Client: What stands out at this site is an aspartate on a target helix, held by hydrogen bonds from a loop of the binder. The target is the large subunit of methylmalonyl-CoA mutase from Bacillota, possibly just one domain, and the design is a 63-residue minibinder.

Target sequence: MNKKIKVLMCCLGPETHNRGIIVVSTILKEEGMEVVYLGNTTAEDALKAATEEDVQVIGVSSLSGAHLRTGKHLIELAKQKGLDKSIAFIIGGVIPPKDIKALKDMGFFDVCVSGTRREELIAAVKGAAADVIAYDSKWF

Starting binder: SFESFSEESRIAVLDLFAELAQGKITFEEFLEKVRELGWTEEDLEEFFEERGSIRWKEYLKRQ

This is the structural model for those sequences.
């Protein structure tokens, strides 16, 4: 594969705890991915940057408990902009187990809760990217 | 159900899915490899439907 997976890492709204998103970004870079690190941003700005940078995956770090509201807004906005089939979405951080299904139902490809192991995180991002990376499908 | 499979097994399925998307293996080869891991087609369907996979739906339409 000639092109690296490119991931945008962000927090939707003000977050005061950024160590986890920095650690995740480092793990992904060590695995040969390109990372666009935005930090605190809005859903609109994240989608704009992801389009401009030709990002396959947006990873959201959420520690505030607003993940259902901000996650829903991001996914709905992506659908309104026609980006939901060209960008895959992952969310992680402090996510109650009871909210995992709701987040996946919204359109998150995977949910990486606190304590997600390195290998599981890498596989989730690779799987999400695989879901949207264009290739010639006539090889079936 | 896919929930009964280990984390390592689920990681392996996602890695094979990435290989499939890159064209490194065919859909038939993907199915053979996941069967070797003990996954049924029903397990795969549940796994990818839970994730809202666009690419999985495209593969099914072509079968």
């Amino acid at each position: 594969m000639n092109k690296k997976i490119k991931v945008l890492m962000c927090c939707l709204g003000p977050e005061t705890h950024n160590r986890g998103i920095i650690v995740v970004s480092t793990i992904l870079k060590e695995e040969g991915m390109e990372v666009v690190y935005l930090g605190n941003t809005t859903a609109e700005d994240a989608l704009k940057a992801a389009t401009e940078e030709d990002v396959q995956v947006i990873g959201v770090s959420s520690l505030s408990g607003a993940h259902l509201r901000t996650g829903k807004h991001l996914i709905e906005l992506a659908k309104q902009k026609g980006l939901d089939k060209s960008i895959a979405f992952i969310i992680g951080g402090v996510i109650p187990p009871k909210d995992i299904k709701a987040l996946k139902d919204m359109g998150f490809f995977d949910v990486c809760v606190s304590g997600t192991r390195r290998e599981e995180l890498i596989a989730a991002v690779k799987g999400a990217a695989a879901d949207v990376i264009a290739y010639d499908s006539k090889w079936f | 159900s896919f929930e009964s499979f280990s984390e390592e097994s689920r990681i392996a399925v996602l890695d094979l899915f990435a290989e499939l998307a890159q064209g490194k293996i065919t859909f038939e080869e993907f199915l053979e490899k996941v069967r070797e891991l003990g996954w049924t087609e029903e397990d795969l369907e549940e796994f990818f439907e839970e994730r809202g996979s666009i690419r999985w739906k495209e593969y099914l339409k072509r079968q």

Consultant: That is the target's Asp131. Every structure and binding effect we discuss comes from computation, and none has been measured.

Client: The first round swaps the binder's Ala21, which rests against target Ala130. What does Ala21Met do?

Consultant: Predicted affinity decreases sharply, and no reliable binding pose emerges. Methionine is probably too long for a spot where the helices meet closely. The starting design remains the current lead.

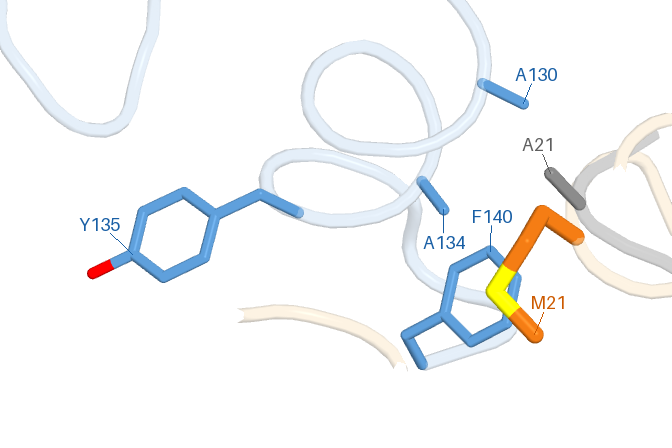
Ala21Met, with the old side chain gray, the new one orange, and target Ala130, Ala134, Tyr135 and Phe140 blue. Only one of the repeated predictions is pictured each time, with dashes for its possible hydrogen bonds; only those that persist from model to model count as bonds in the text.

Client: How about Leu14Trp? The leucine lies against target Phe109 and Ala123.

Consultant: It comes out far behind in the prediction, with no convincing placement on the target. The bulky indole may not fit the space leucine fills.

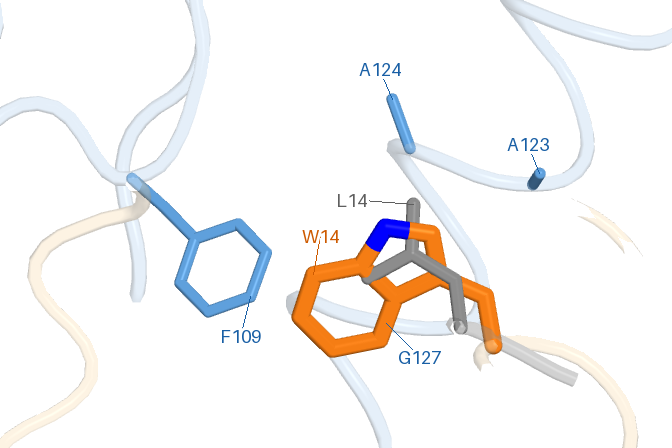
Leu14Trp beside target Phe109, Ala123, Ala124 and Gly127.

Client: Next come Arg51Lys, Ile54Ser and Lys57Ala. Arg51 touches target Phe109 and pairs with Asp110, close to the positive Lys104. Ile54 meets target Lys85 and bonds to Asp131 through its backbone, while Lys57 has no lasting contact.

Consultant: The modelled interaction gets much stronger, making this the current lead. Lys51 keeps Phe109 and Asp110 without crowding Lys104, and Ser54 hydrogen-bonds to Asp131. Elsewhere, binder Asp15 gains a salt bridge to target Lys126, though Ser53 loses its bond to Asp131. Reduced repulsion and a well-placed hydroxyl may both contribute, but no swap can be credited alone.

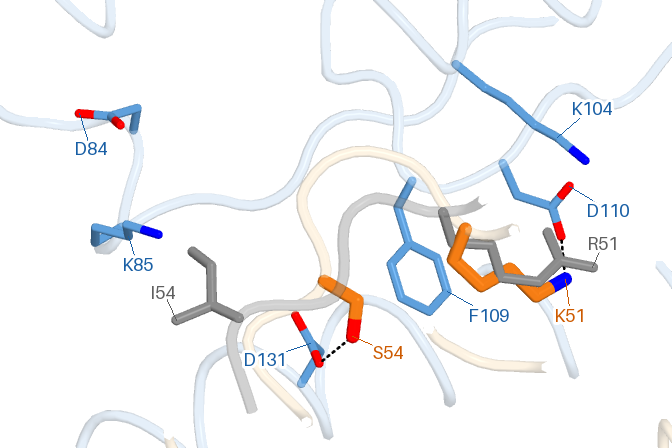
Arg51Lys and Ile54Ser among target Lys85, Lys104, Phe109, Asp110 and Asp131.

Client: Binder Glu7 sits against target Glu120, a like charge. What happens with Glu7Gln?

Consultant: That is expected to hurt, so glutamate stays. Gln7 does hydrogen-bond to Glu120, but binder Gln22 and Arg55 lose bonds to the target backbone. Those distant losses may outweigh the local relief.

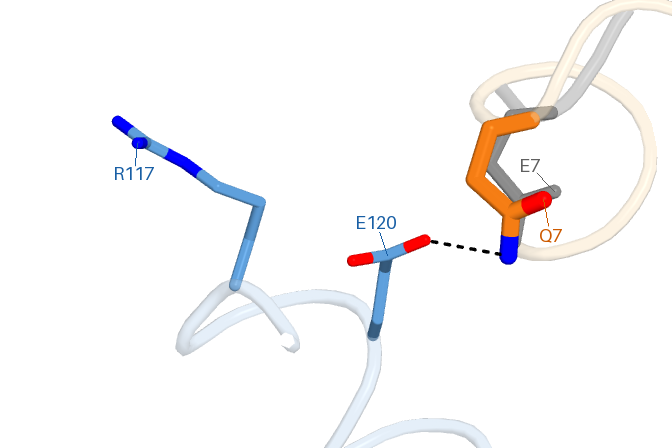
Glu7Gln near target Arg117 and Glu120.

Client: And Ala21Gly with Gln22Ala? Ala21 now touches target Ala130 and Ile133, and Gln22 bonds to the backbone of target Lys3.

Consultant: The pair underperforms badly in silico. Gly21 only grazes those partners, Ala22 just brushes target Met1, and binder Gly52 loses its backbone bonds to target Phe108 and Phe109. Trimming both side chains plausibly loosens the helix's fit.

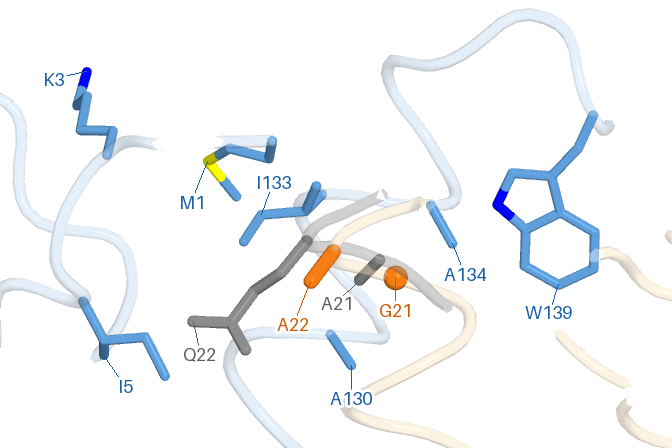
Ala21Gly and Gln22Ala with target Met1, Lys3, Ala130 and Ile133.

Client: This round combines Phe17Tyr and Tyr59Ile. Phe17 lies on target Ala130, Asp131 and Ala134, and Tyr59 on target Ala134 and Phe140.

Consultant: Predicted affinity increases, and both swaps enter the current lead. Tyr17 still covers Ala130 and adds a hydrogen bond to Asp131, while Ile59 keeps the old partners and also reaches target Tyr135. The gain could come from the new bond, snugger packing or both.

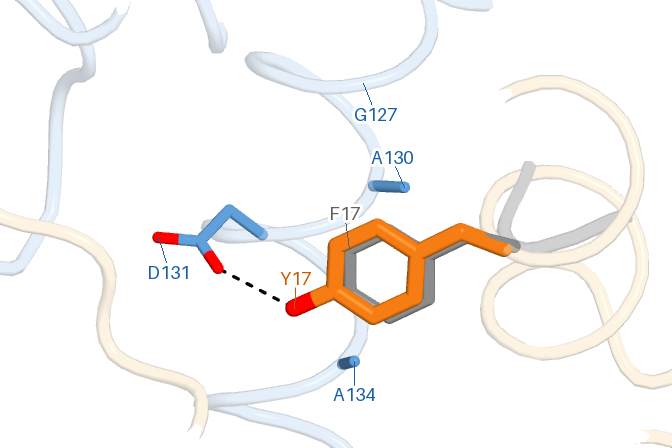
Phe17Tyr against target Gly127, Ala130, Asp131 and Ala134.

Client: What of Glu7Gln, Ser54Lys and Ile59Tyr together? On the target, Glu7 touches Glu120, Ser54 bonds to Asp131, and Ile59 contacts Ala134, Tyr135 and Phe140.

Consultant: This version comes out behind in the prediction. Gln7 stays on Glu120, Lys54 lies along target Lys85 and Tyr135 with a backbone bond to Asp131, and Tyr59 retains only Phe140. The binder shifts, losing the Asp15 salt bridge and the Gly52 backbone bonds, which may explain the setback.

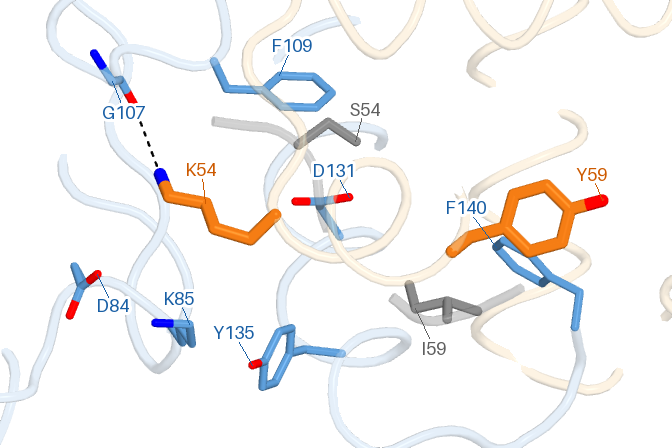
Ser54Lys and Ile59Tyr around target Lys85, Asp131, Tyr135 and Phe140.

Client: Then there are Leu20Met, Glu50Val and Arg62Gln. Leu20 touches target Phe140, Glu50 pairs with target Lys104, and Arg62 leans on target Tyr135 and bonds to its backbone.

Consultant: The modelled interaction gets far weaker, and the binder's position becomes uncertain. Valine cannot replace the salt bridge, which is one possible cause, but the swaps' effects cannot be separated.

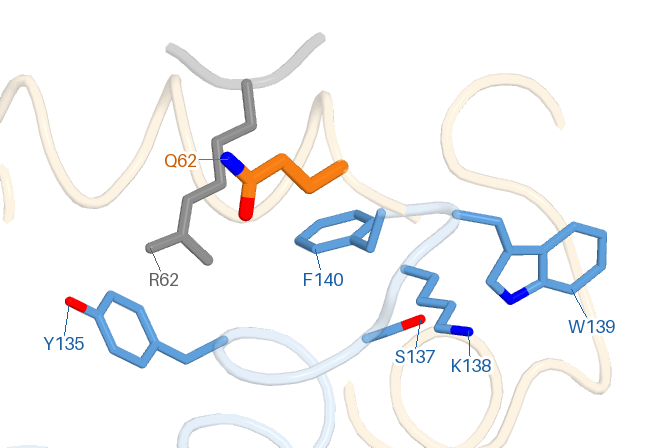
Arg62Gln, laid onto the earlier design's pose, near target Tyr135, Trp139 and Phe140.

Client: How do Ala21Trp, Arg55Leu and Arg62Phe fare? Ala21 nestles among target Ala130, Ile133 and Ala134. Arg55 forms a salt bridge with target Asp131 and bonds to the backbone of Asp84, Lys85 and Ile87. Arg62 holds target Tyr135.

Consultant: They are expected to hurt severely, and no dependable complex appears. Leucine cannot reproduce arginine's polar network, and tryptophan probably overfills position 21, as methionine seems to. Either might suffice.

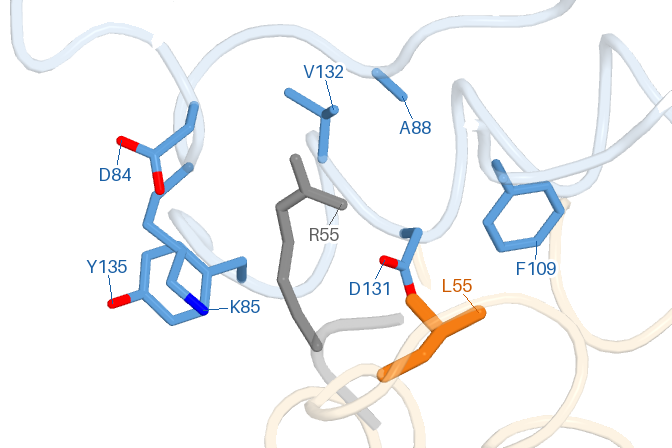
Arg55Leu, superimposed on the earlier design's pose, among target Asp84, Lys85, Asp131, Val132 and Tyr135.

Client: Consider Glu8Gln, Ile11Arg and Ser53Tyr. Glu8 pairs with target Arg117, Ile11 rests on target Glu119, Glu120 and Ala123, and Ser53 touches target Gly107.

Consultant: Predicted affinity decreases steeply, leaving no trustworthy pose to inspect. Arginine might seem suited to those glutamates, but isoleucine's nonpolar packing may matter more. The removed salt bridge or the bulk at position 53 could equally be responsible.

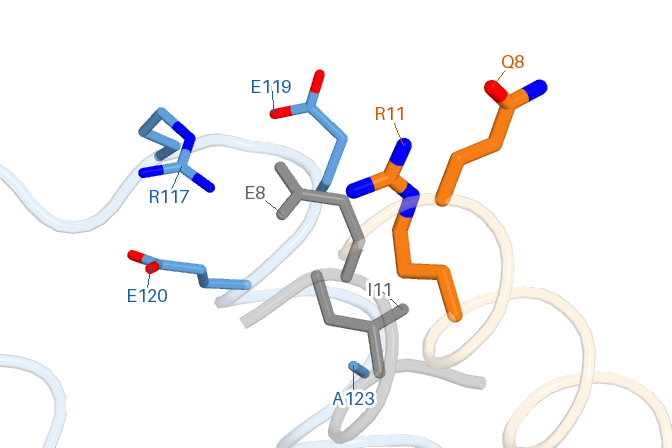
Ile11Arg and Glu8Gln facing target Arg117, Glu119, Glu120 and Ala123.

Client: What about Gly23Val, Phe27Thr and Gly52Trp? Gly23 skims target Trp139, Phe27 contacts target Phe140, and Gly52 bonds backbone to backbone with target Phe108 and Phe109.

Consultant: In silico, the combination greatly underperforms and finds no clear docking position. Glycine lets backbones approach closely, so I suspect tryptophan disrupts that pairing, although the other swaps may share the blame.

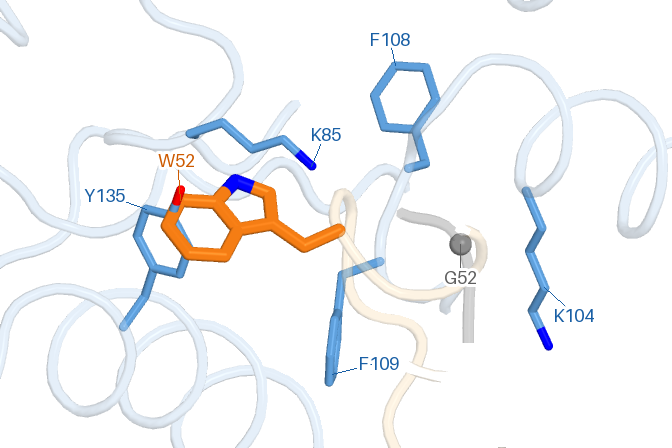
Gly52Trp, placed on the earlier design's pose, beside target Lys104, Phe108 and Phe109.

Client: Another round brings Leu20Val, Gly23Ile and Arg62Val. The existing residues meet target Phe140, Trp139 (faintly) and Tyr135, respectively.

Consultant: The prediction puts it far behind. Val20 hardly reaches Trp139, Ile23 grazes target Met1 and Asn2, and Val62 settles on Phe140. The binder's Asp15 salt bridge and Gly52 backbone bonds disappear, and the new nonpolar contacts seem a poor substitute.

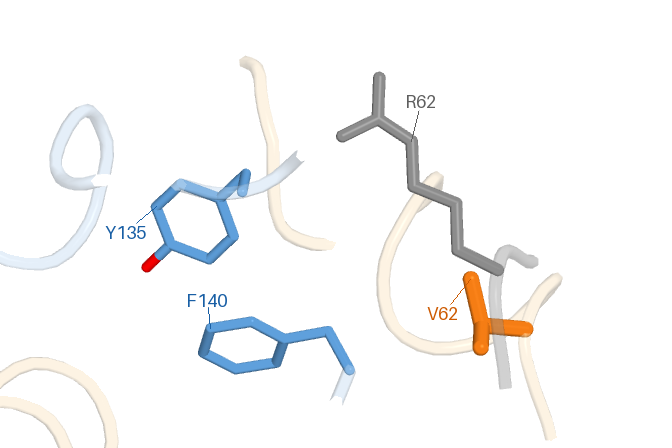
Arg62Val next to target Tyr135 and Phe140.

Client: And Ala21Gly alone, where alanine's methyl group meets target Ala130, Ile133 and Ala134?

Consultant: The modelled interaction gets much weaker. Glycine makes only glancing contact with Ala130 and Ile133, and the bridge to target Lys126 goes too. With methionine also losing, this suggests a space sized for a methyl group. Glycine may also destabilize the helix.

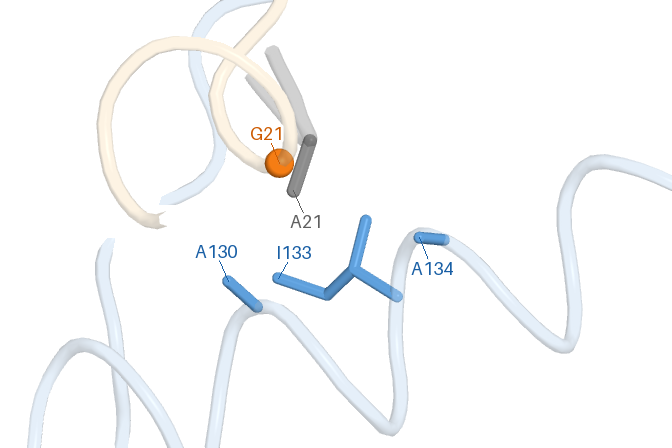
Ala21Gly opposite target Ala130, Ile133 and Ala134.

Client: What does Ile59Tyr do by itself? The isoleucine still touches target Ala134, Tyr135 and Phe140.

Consultant: Restoring tyrosine is expected to hurt a great deal. It keeps Ala134 and Phe140, but neither it nor binder Arg62 now packs against Tyr135. This isolates the value of isoleucine in the current lead, where its compact shape probably lets neighbouring residues seat well.

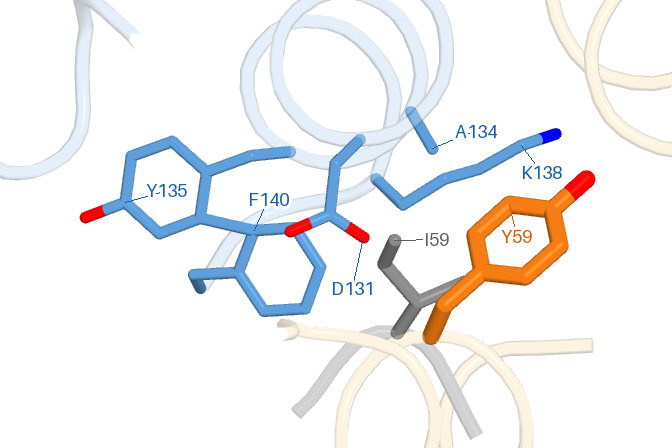
Ile59Tyr amid target Asp131, Ala134, Tyr135 and Phe140.

Client: Binder Lys51 lies against target Phe109 and forms a salt bridge with Asp110. How does Lys51Trp do?

Consultant: There is a large decrease in predicted affinity, with no credible pose. Lysine and arginine both offer a flexible stalk and a positive tip, which this spot appears to need and tryptophan lacks.

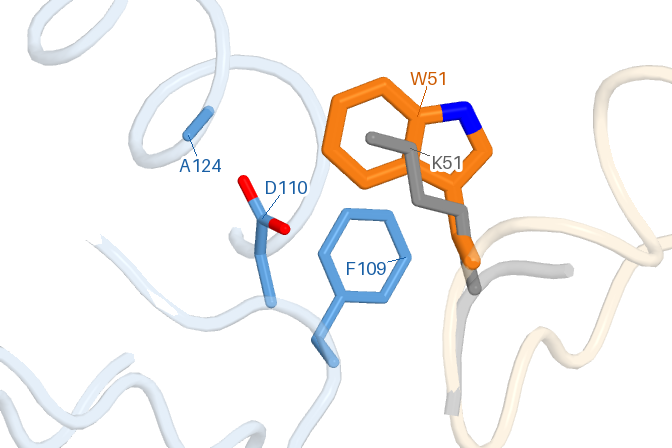
Lys51Trp by target Phe109, Asp110 and Ala124.

Client: And Leu20Tyr, replacing the leucine that touches target Phe140?

Consultant: It outperforms the current lead in silico and is kept. Tyr20 rests on target Ala134 instead, while binder Ile59 and Gln63 also leave Phe140. The ring may fit the target helix better, but the contacts alone do not explain the gain.

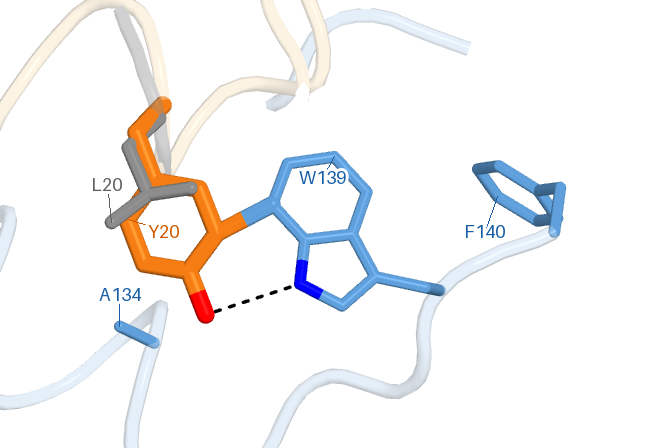
Leu20Tyr alongside target Ala134, Trp139 and Phe140.

Client: Which design is best overall?

Consultant: The one carrying Phe17Tyr, Leu20Tyr, Arg51Lys, Ile54Ser, Lys57Ala and Tyr59Ile. It comes out far ahead of the start in the prediction, with a confidently modelled interface.

Its sequence: SFESFSEESRIAVLDLYAEYAQGKITFEEFLEKVRELGWTEEDLEEFFEEKGSSRWAEILKRQ

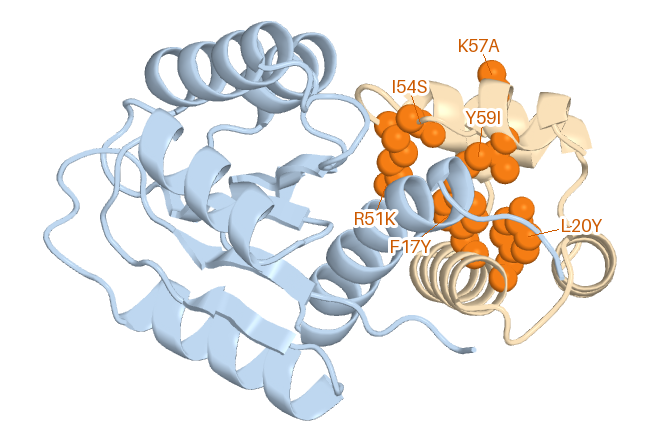
The whole final complex, with the target pale blue, the binder pale orange, and side chains that differ from the start as orange spheres.

Client: So what does this target want from a binder?

Consultant: The predictions favor surrounding target Asp131 with hydrogen-bond donors, here Tyr17, Ser54 and Arg55, with the arginine also gripping nearby target backbone. In the binder's loop, they favor Glu50 and Lys51 opposite target Lys104 and Asp110, and Gly52 for close backbone pairing. Several of these preferences rest on grouped swaps, so they are less certain.

Along the binder's first helix, the favored pattern is aliphatic side chains at 11 and 14 over target Ala123, an acid at 15 for target Lys126, tyrosine at 20 and alanine at 21. On the last helix, isoleucine at 59 suits target Ala134 and Tyr135.

The predictions argue against enlarging or shrinking Ala21, putting tryptophan at 14 or 51, returning tyrosine to 59, or stripping the binder's salt bridges. Even neutralizing Glu7 beside a like charge is expected to hurt, so judge each swap by its effect on the whole interface.